Biochemist: The target is a bacterial MPN domain-containing protein: MLIISQQLLDEIFAYCHQGYPHEACGFVLGSVKEGRRCAQVIRNCSNIQNKLHAQDPKRYTRDAKTAYSIDPKEMQEAEELAKKKGHEILSIYHSHPEHGVYFSDEDKGMAAPWGEPLFPQLSYIVVSVYNGRVKEASEFLWNSDQKNFIEKKIL

The starting design is a 67-residue minibinder: NEKKEELRERFEQLIKLLKGFKKSKSFKALIKFLERKFKEFLKSEDFEEKIEELLDYIERILVLFAR

A model of the two together, with the target as the first chain:
């Protein structure tokens, strides 16, 4: 489970407000000490979904109001920053404008293609934003015993 | 058989294109994951369907990296 301060949560929520009505996204960096996942840095990312949708609408069928994609260059930059600080990427976050907190089949398909997590230690934070206001947030983490993502409420 | 070799050639062509991009830690993990799934799917009874799904997944990723 992610240990995250209110100050860092406020950074995530502020960026989710800025992105509304588009999905916002980014990374949570930090350290793991004796199984404790301690958040220390928020790295906000551009949502490039609209560019991908325009470029290949058959493969990227949704726009940025209902989907997100992180530029691989920004993922690489987040990894380099984590390495420099002695951290790792703990979580990816994204927002759901005008929708609740849930980990959709599309989210699961990206995170655990063919039912196998690409990054089993990575958690996913979903932030619900209605009318530009954050309403709910949860962390989703893969549970190998249940072969599924387990939700823990944040807000 | 000929179908398995055809699918292997297509996989190798796509993975070679993908390997031409960035060398991040997450990217290397993705490549290892894809190579492992190919070997796994090649042994399954429904290998053709599974490998076609894998090839489609790789093509989607190539759009992401090629922009």
């Amino acid at each position: 489970m992610l240990i995250i301060s209110q100050q860092l949560l406020d950074e995530i929520f502020a960026y989710c407000h800025q992105g509304y009505p588009h999905e916002a996204c980014g990374f949570v960096l930090g350290s793991v000490k004796e199984g404790r996942r301690c958040a220390q840095v928020i790295r906000n990312c551009s949502n490039i979904q609209n560019k991908l949708h325009a470029q290949d609408p058959k493969r990227y069928t949704r726009d940025a109001k209902t989907a997100y994609s992180i530029d691989p260059k920004e993922m690489q930059e987040a990894e380099e920053l984590a390495k420099k600080k002695g951290h790792e990427i703990l979580s990816i976050y994204h927002s759901h404008p005008e929708h609740g907190v849930y980990f959709s089949d599309e989210d699961k398909g990206m995170a655990a293609p063919w039912g196998e997590p690409l990054f089993p230690q990575l958690s996913y934070i979903v932030v619900s934003v209605y009318n530009g206001r954050v309403k709910e947030a949860s962390e989703f983490l893969w549970n190998s015993d249940q072969k599924n993502f387990i939700e823990k409420k944040i807000l | 058989n000929e179908k398995k070799e055809e699918l292997r050639e297509r996989f190798e062509q796509l993975i070679k294109l993908l390997k031409g991009f960035k060398k991040s830690k997450s990217f290397k993990a993705l490549i290892k994951f894809l190579e492992r799934k190919f070997k796994e799917f090649l042994k399954s009874e429904d290998f053709e369907e599974k490998i076609e799904e894998l090839l489609d997944y790789i093509e989607r990723i190539l759009v992401l990296f090629a922009r």

Where do they meet?

Structural biologist: The binder's second and third helices lie across the target's loop from Pro113 to Phe119, and its patches around Tyr60, Pro72 and Glu79. All structures and binding effects here are computed, not measured. Each variant is compared with its parent, the best design so far.

Biochemist: Binder Phe41 packs on target Trp114, and binder Glu53 hydrogen-bonds to it. Is Phe41Met/Glu53Trp predicted to bind more strongly or more weakly?

Structural biologist: Much more weakly, with no reliable pose. Losing an aromatic partner and a hydrogen-bond acceptor together may leave that tryptophan poorly held.

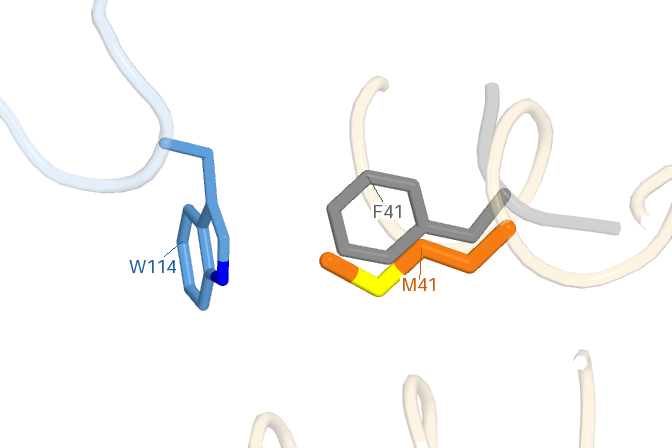
Phe41Met beside target Trp114, with the old side chain gray, the new one orange and target residues blue. Throughout, dashed lines are the polar contacts of just the one model drawn; the text goes by what most predictions agree on, which may be fewer bonds.

Biochemist: Binder Ser26 hydrogen-bonds to target Glu79, Arg36 pairs with target Glu116, and Arg67 with target Asp71. Is predicted binding gained or reduced with Ser26Glu/Arg36Ile/Arg67Lys?

Structural biologist: Sharply reduced. Lys67 keeps its salt bridge, but Ile36 makes no lasting contact, and Glu26 puts a negative charge beside target Glu79. That repulsion is a plausible cause, though it isn't isolated.

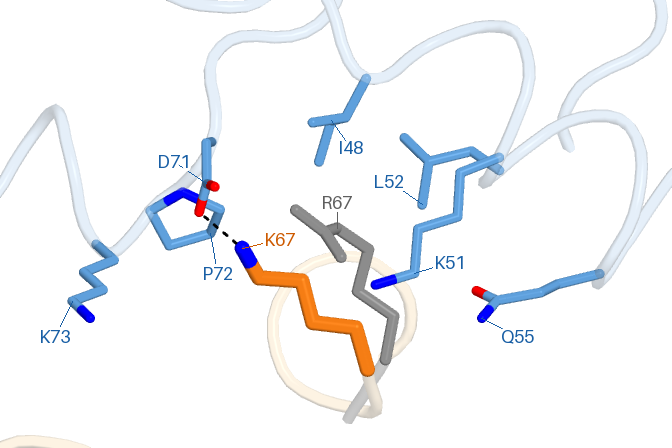
Arg67Lys with target residues including Ile48, Lys51 and Asp71.

Biochemist: Binder Lys37 lies against target Trp114 and forms a salt bridge with target Glu116. What is the expected outcome of Lys37Gln?

Structural biologist: Probably unchanged binding, so the parent stays. Glutamine keeps the packing and hydrogen-bonds to the glutamate, suggesting that the charge is optional.

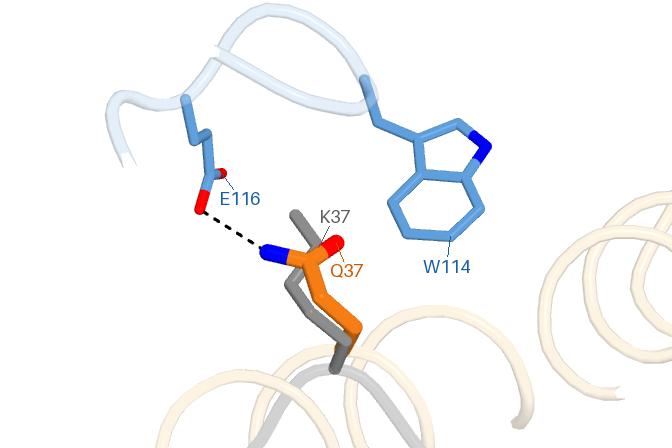
Lys37Gln with target Trp114 and Glu116.

Biochemist: Lys37Ala/Tyr57Arg changes that lysine along with the tyrosine resting on target Pro113 and Trp114. What is the predicted impact?

Structural biologist: Binding strength falls steeply, and no dependable pose emerges. Alanine probably cannot reach the loop, while arginine brings charge to a largely nonpolar surface. Either could be responsible.

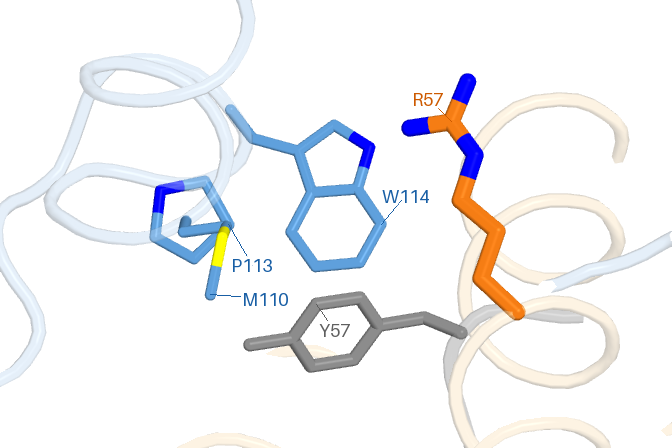
Tyr57Arg, laid onto the parent's pose, with target Met110, Pro113 and Trp114.

Biochemist: Binder Ala29 only grazes target Phe119. Is Ala29Gln modelled as a stronger binder or a weaker one?

Structural biologist: A stronger one, and it becomes the parent. Gln29 packs on target Phe119 and hydrogen-bonds to the backbone of target Leu118. The longer side chain apparently spans a gap that alanine leaves open.

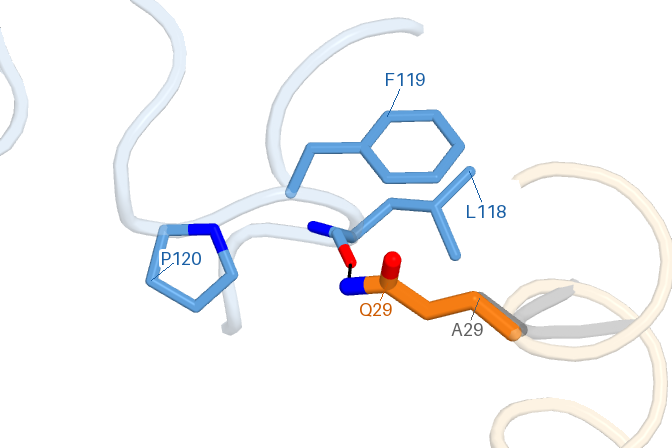
Ala29Gln with target Leu118, Phe119 and Pro120.

Biochemist: Gln29Glu/Glu53Gln/Arg60His alters that glutamine, the glutamate bonded to target Trp114, and an arginine contacting target Arg59 and Tyr60. Does predicted binding rise or fall?

Structural biologist: It falls a long way. Gln53 keeps its hydrogen bond and His60 still engages both target residues, but Glu29 scarcely reaches target Phe119 and loses the backbone bond. A carboxylate cannot donate to a carbonyl as an amide can, which may be part of the cost.

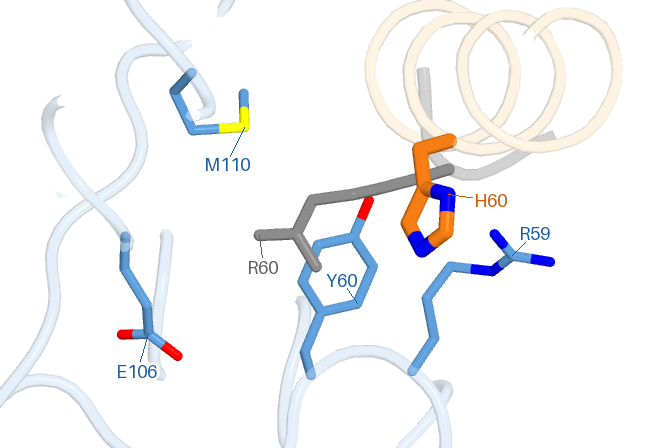
Arg60His with target Arg59, Tyr60, Glu106 and Met110.

Biochemist: Binder Leu54 and Tyr57 sit against target Trp114, and Leu64 against target Leu52 and Pro72. What should we expect from Leu54Met/Tyr57Ser/Leu64Phe?

Structural biologist: Probably greatly diminished binding. Met54 and Ser57 still touch the tryptophan, but serine misses target Pro113, Phe64 merely brushes its surroundings, and binder Glu53 and Glu59 lose their polar contacts. Poorer fit at both patches seems likely.

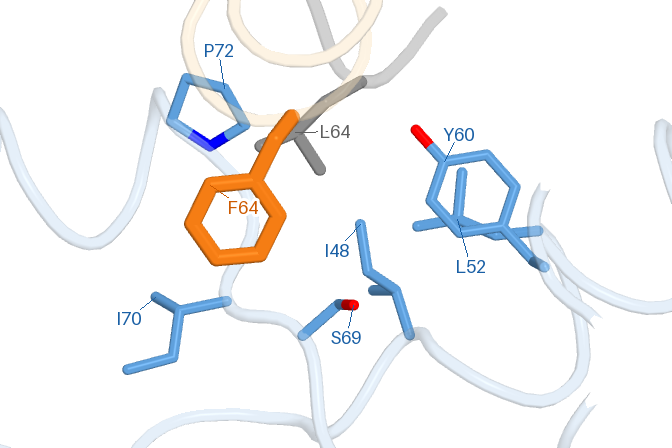
Leu64Phe with target residues including Leu52, Tyr60 and Pro72.

Biochemist: How does Leu64Gln alone, at that same Leu52 and Pro72 patch of the target, affect computed binding strength?

Structural biologist: It decreases. Gln64 packs on the same residues but adds no hydrogen bond, so in this parent its amide may be sheltered from water without compensation. Contacts also shift elsewhere, with binder Arg60 losing its bond to the backbone of target Arg59.

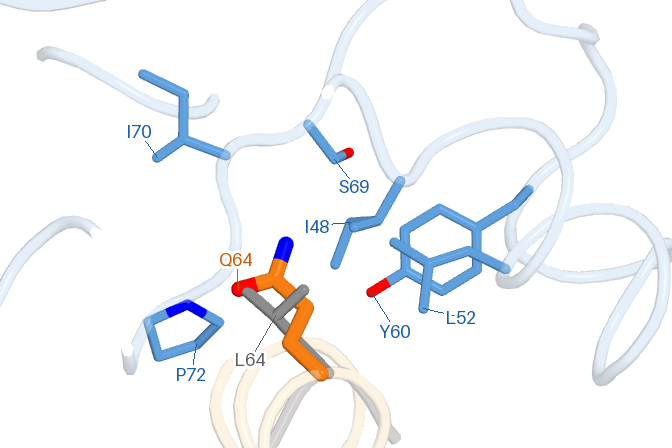
Leu64Gln with target residues including Leu52, Tyr60 and Pro72.

Biochemist: Phe41Leu/Leu54Asn replaces two side chains that pack on target Trp114. Stronger or weaker, by prediction?

Structural biologist: Far weaker, and the binder shifts position. Asn54 touches target Pro113 and Trp114 and bonds to the tryptophan's backbone, but Leu41 loses steady contact and binder Glu53 loses its hydrogen bond. The new bond seemingly cannot make up for disturbed packing around the ring.

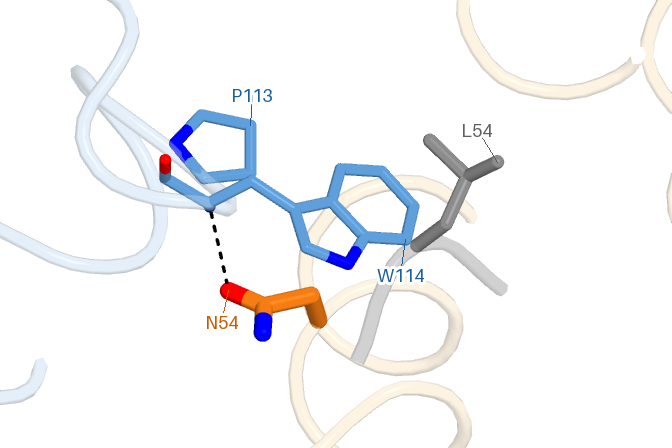
Leu54Asn with target Pro113 and Trp114, the parent laid onto the new pose.

Biochemist: Binder Phe27 has no stable target contact, Tyr57 covers target Pro113 and Trp114, and Leu64 meets target Leu52 and Pro72. Is modelled binding gained or reduced with Phe27Leu/Tyr57Phe/Leu64Gln?

Structural biologist: Gained, and all three substitutions carry forward. Leu27 stays off the interface, Phe57 adds packing on target Met110, and Gln64 now hydrogen-bonds to target Tyr60. Binder Lys22 also picks up a salt bridge with target Glu80. Since Leu64Gln alone is unfavorable, its companions may outweigh its cost or position its amide better.

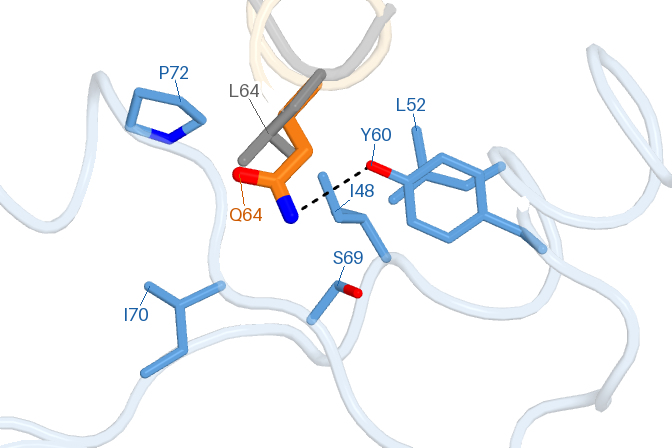
Leu64Gln with target residues including Leu52, Tyr60 and Pro72.

Biochemist: Phe33Val/Glu59Tyr/Gln64Glu changes that glutamine, the glutamate paired with target Arg59, and a phenylalanine spanning target Pro113, Trp114, Glu116 and Leu118. What is the expected result?

Structural biologist: Probably much poorer binding, with no trustworthy pose. Valine is likely too small to cover that loop, tyrosine cannot form the salt bridge, and Glu64 brings charge near nonpolar residues. Their shares can't be separated.

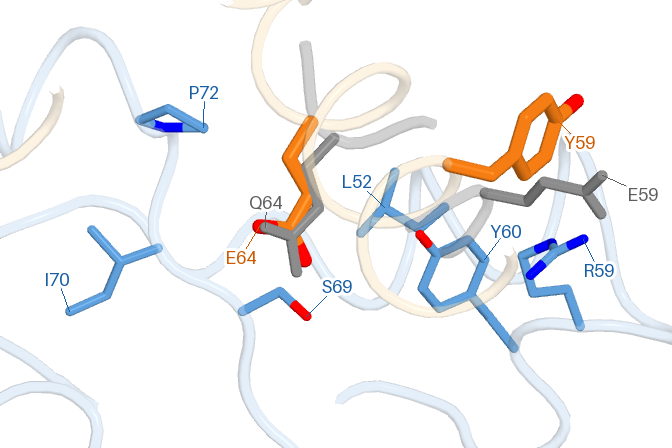
Gln64Glu and Glu59Tyr with target residues including Arg59, Tyr60 and Pro72.

Biochemist: Binder Arg60 contacts target Arg59 and Tyr60, while Arg67 pairs with target Asp71 but sits near target Lys51. What is the predicted impact of Arg60Phe/Arg67Gln?

Structural biologist: Binding strength increases, making this the parent. Phe60 packs on target Arg59, Tyr60 and Met110. Gln67 gives up the salt bridge but hydrogen-bonds to target Lys51 and Gln55, and makes a backbone bond with target Lys73. Both substitutions remove positive charge beside a basic target residue, which plausibly helps.

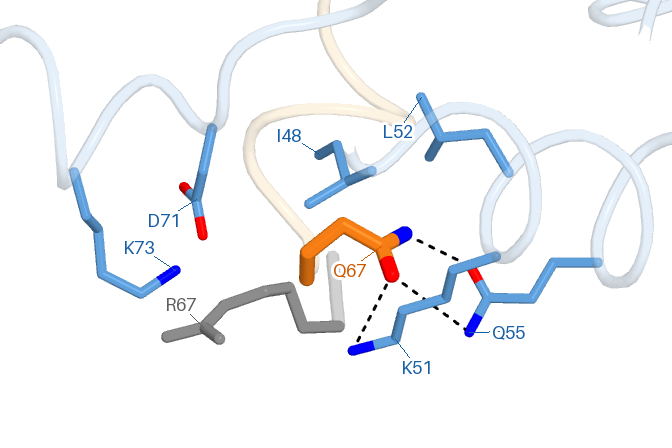
Arg67Gln with target residues including Lys51, Gln55, Asp71 and Lys73.

Biochemist: Arg36Tyr/Phe60Asp replaces that new phenylalanine and the arginine paired with target Glu116. Is it predicted to be stronger or weaker?

Structural biologist: Neither; it is about equivalent, and the parent stands. Tyr36 hardly touches the glutamate, while Asp60 forms a salt bridge with target Arg59 and a hydrogen bond with target Tyr60. These may offset the lost contacts, so position 60 apparently need not be aromatic.

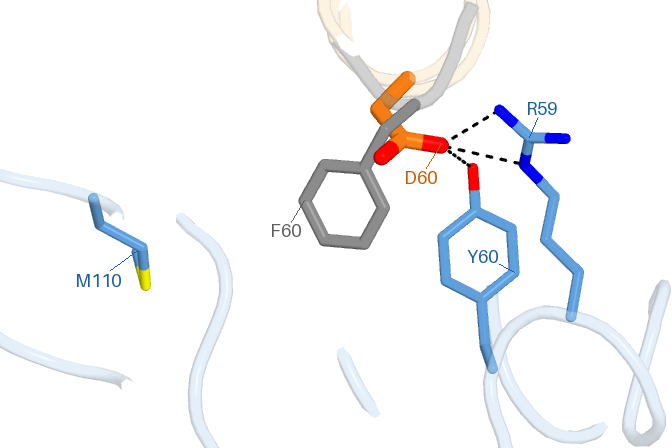
Phe60Asp with target Arg59, Tyr60 and Met110.

Biochemist: Binder Glu40 sits near the like-charged Glu116 of the target. Is computed binding gained or reduced with Glu40Lys?

Structural biologist: Neither, so it isn't kept. Lys40 finds no steady partner, and the original repulsion is probably minor, perhaps screened by water.

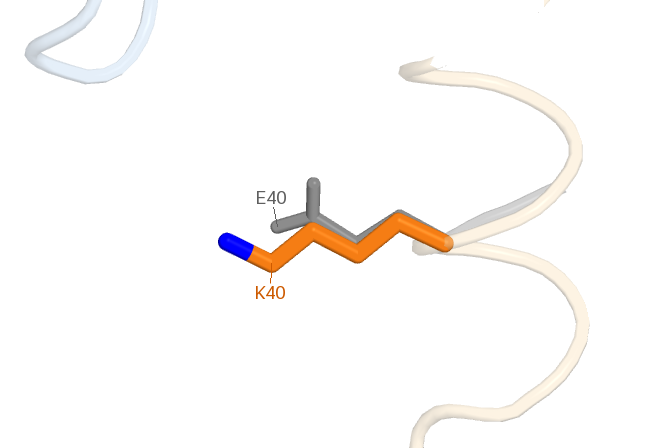
Glu40Lys, with no target residue close enough to draw.

Biochemist: Binder Gln29 now contacts target Phe119 and Gln121, Phe41 meets target Trp114, and Phe57 covers target Met110, Pro113 and Trp114. What is expected of Gln29Phe/Phe41Val/Phe57Tyr?

Structural biologist: Probably a large loss of binding. Phe29 packs on target Leu118, Phe119 and Pro120 but gives up a hydrogen bond. Val41 falls short of the tryptophan, Tyr57 loses the methionine, and binder Glu53 loses its bond. Every replacement of Phe41 fares badly, though always alongside other substitutions.

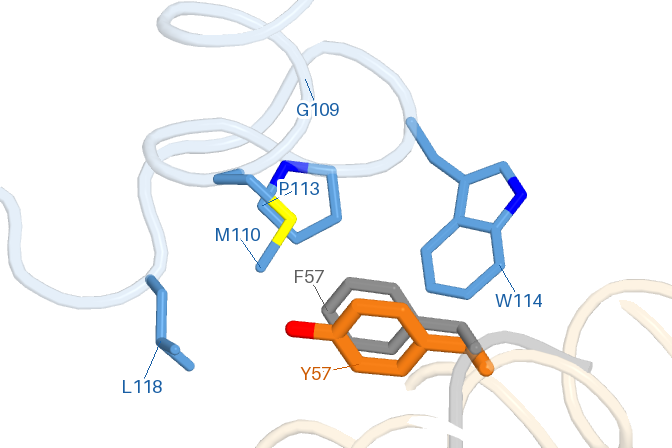
Phe57Tyr with target residues including Met110, Pro113 and Trp114.

Biochemist: Binder Ile15, in the first helix, has no regular target contact. How does Ile15Met affect predicted binding strength?

Structural biologist: It is essentially unaffected, and the parent stays. Met15 also remains off the interface, where a conservative swap probably matters little.

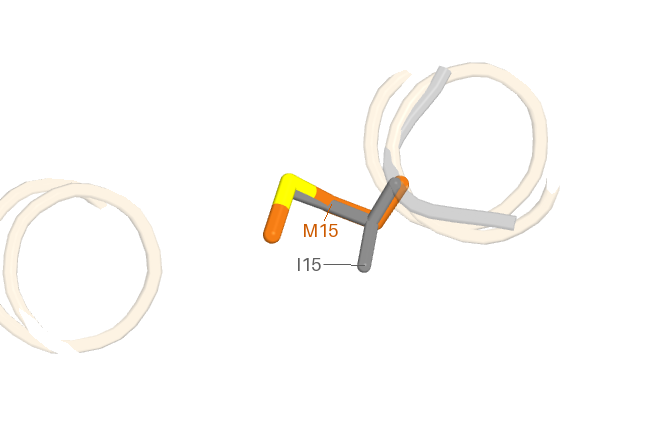
Ile15Met, with no target residue within drawing range.

Biochemist: Which design comes out best overall?

Structural biologist: The one carrying Phe27Leu/Ala29Gln/Tyr57Phe/Arg60Phe/Leu64Gln/Arg67Gln. It has a confidently modelled interface and is predicted to bind far better than the start: NEKKEELRERFEQLIKLLKGFKKSKSLKQLIKFLERKFKEFLKSEDFEEKIEELLDFIEFILVQFAQ

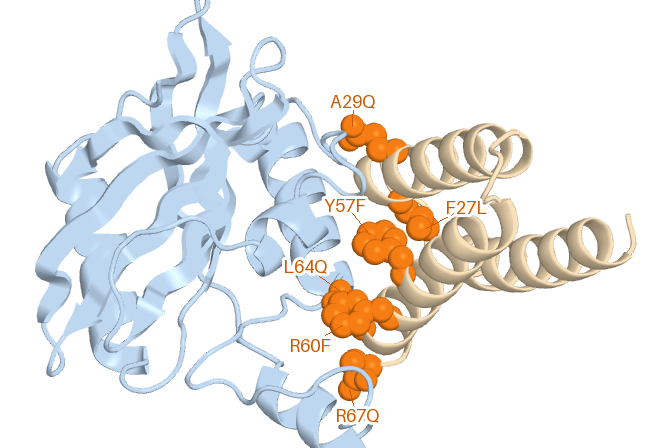
The final complex, target pale blue and binder pale orange, with side chains that differ from the start as orange spheres.

Biochemist: So what does this target want from a binder?

Structural biologist: The predictions favor enclosing target Trp114 and its loop with aromatic rings at binder positions 33, 41 and 57, leucine at 54 and a hydrogen-bond acceptor at 53. Position 37 accepts lysine or glutamine. Nearby, they favor glutamine at 29, reaching target Phe119, and retain serine at 26, bonding to target Glu79.

Toward the target's basic residues, they favor neutral or acidic partners: glutamate at binder position 59, phenylalanine or possibly aspartate at 60, and glutamine at 67. Glutamine at 64 suits only a context where it bonds to target Tyr60. The predictions argue against shrinking the rings around target Trp114, putting an acid beside target Glu79, or facing target Arg59 and Lys51 with arginines, although those lessons rest on combined substitutions.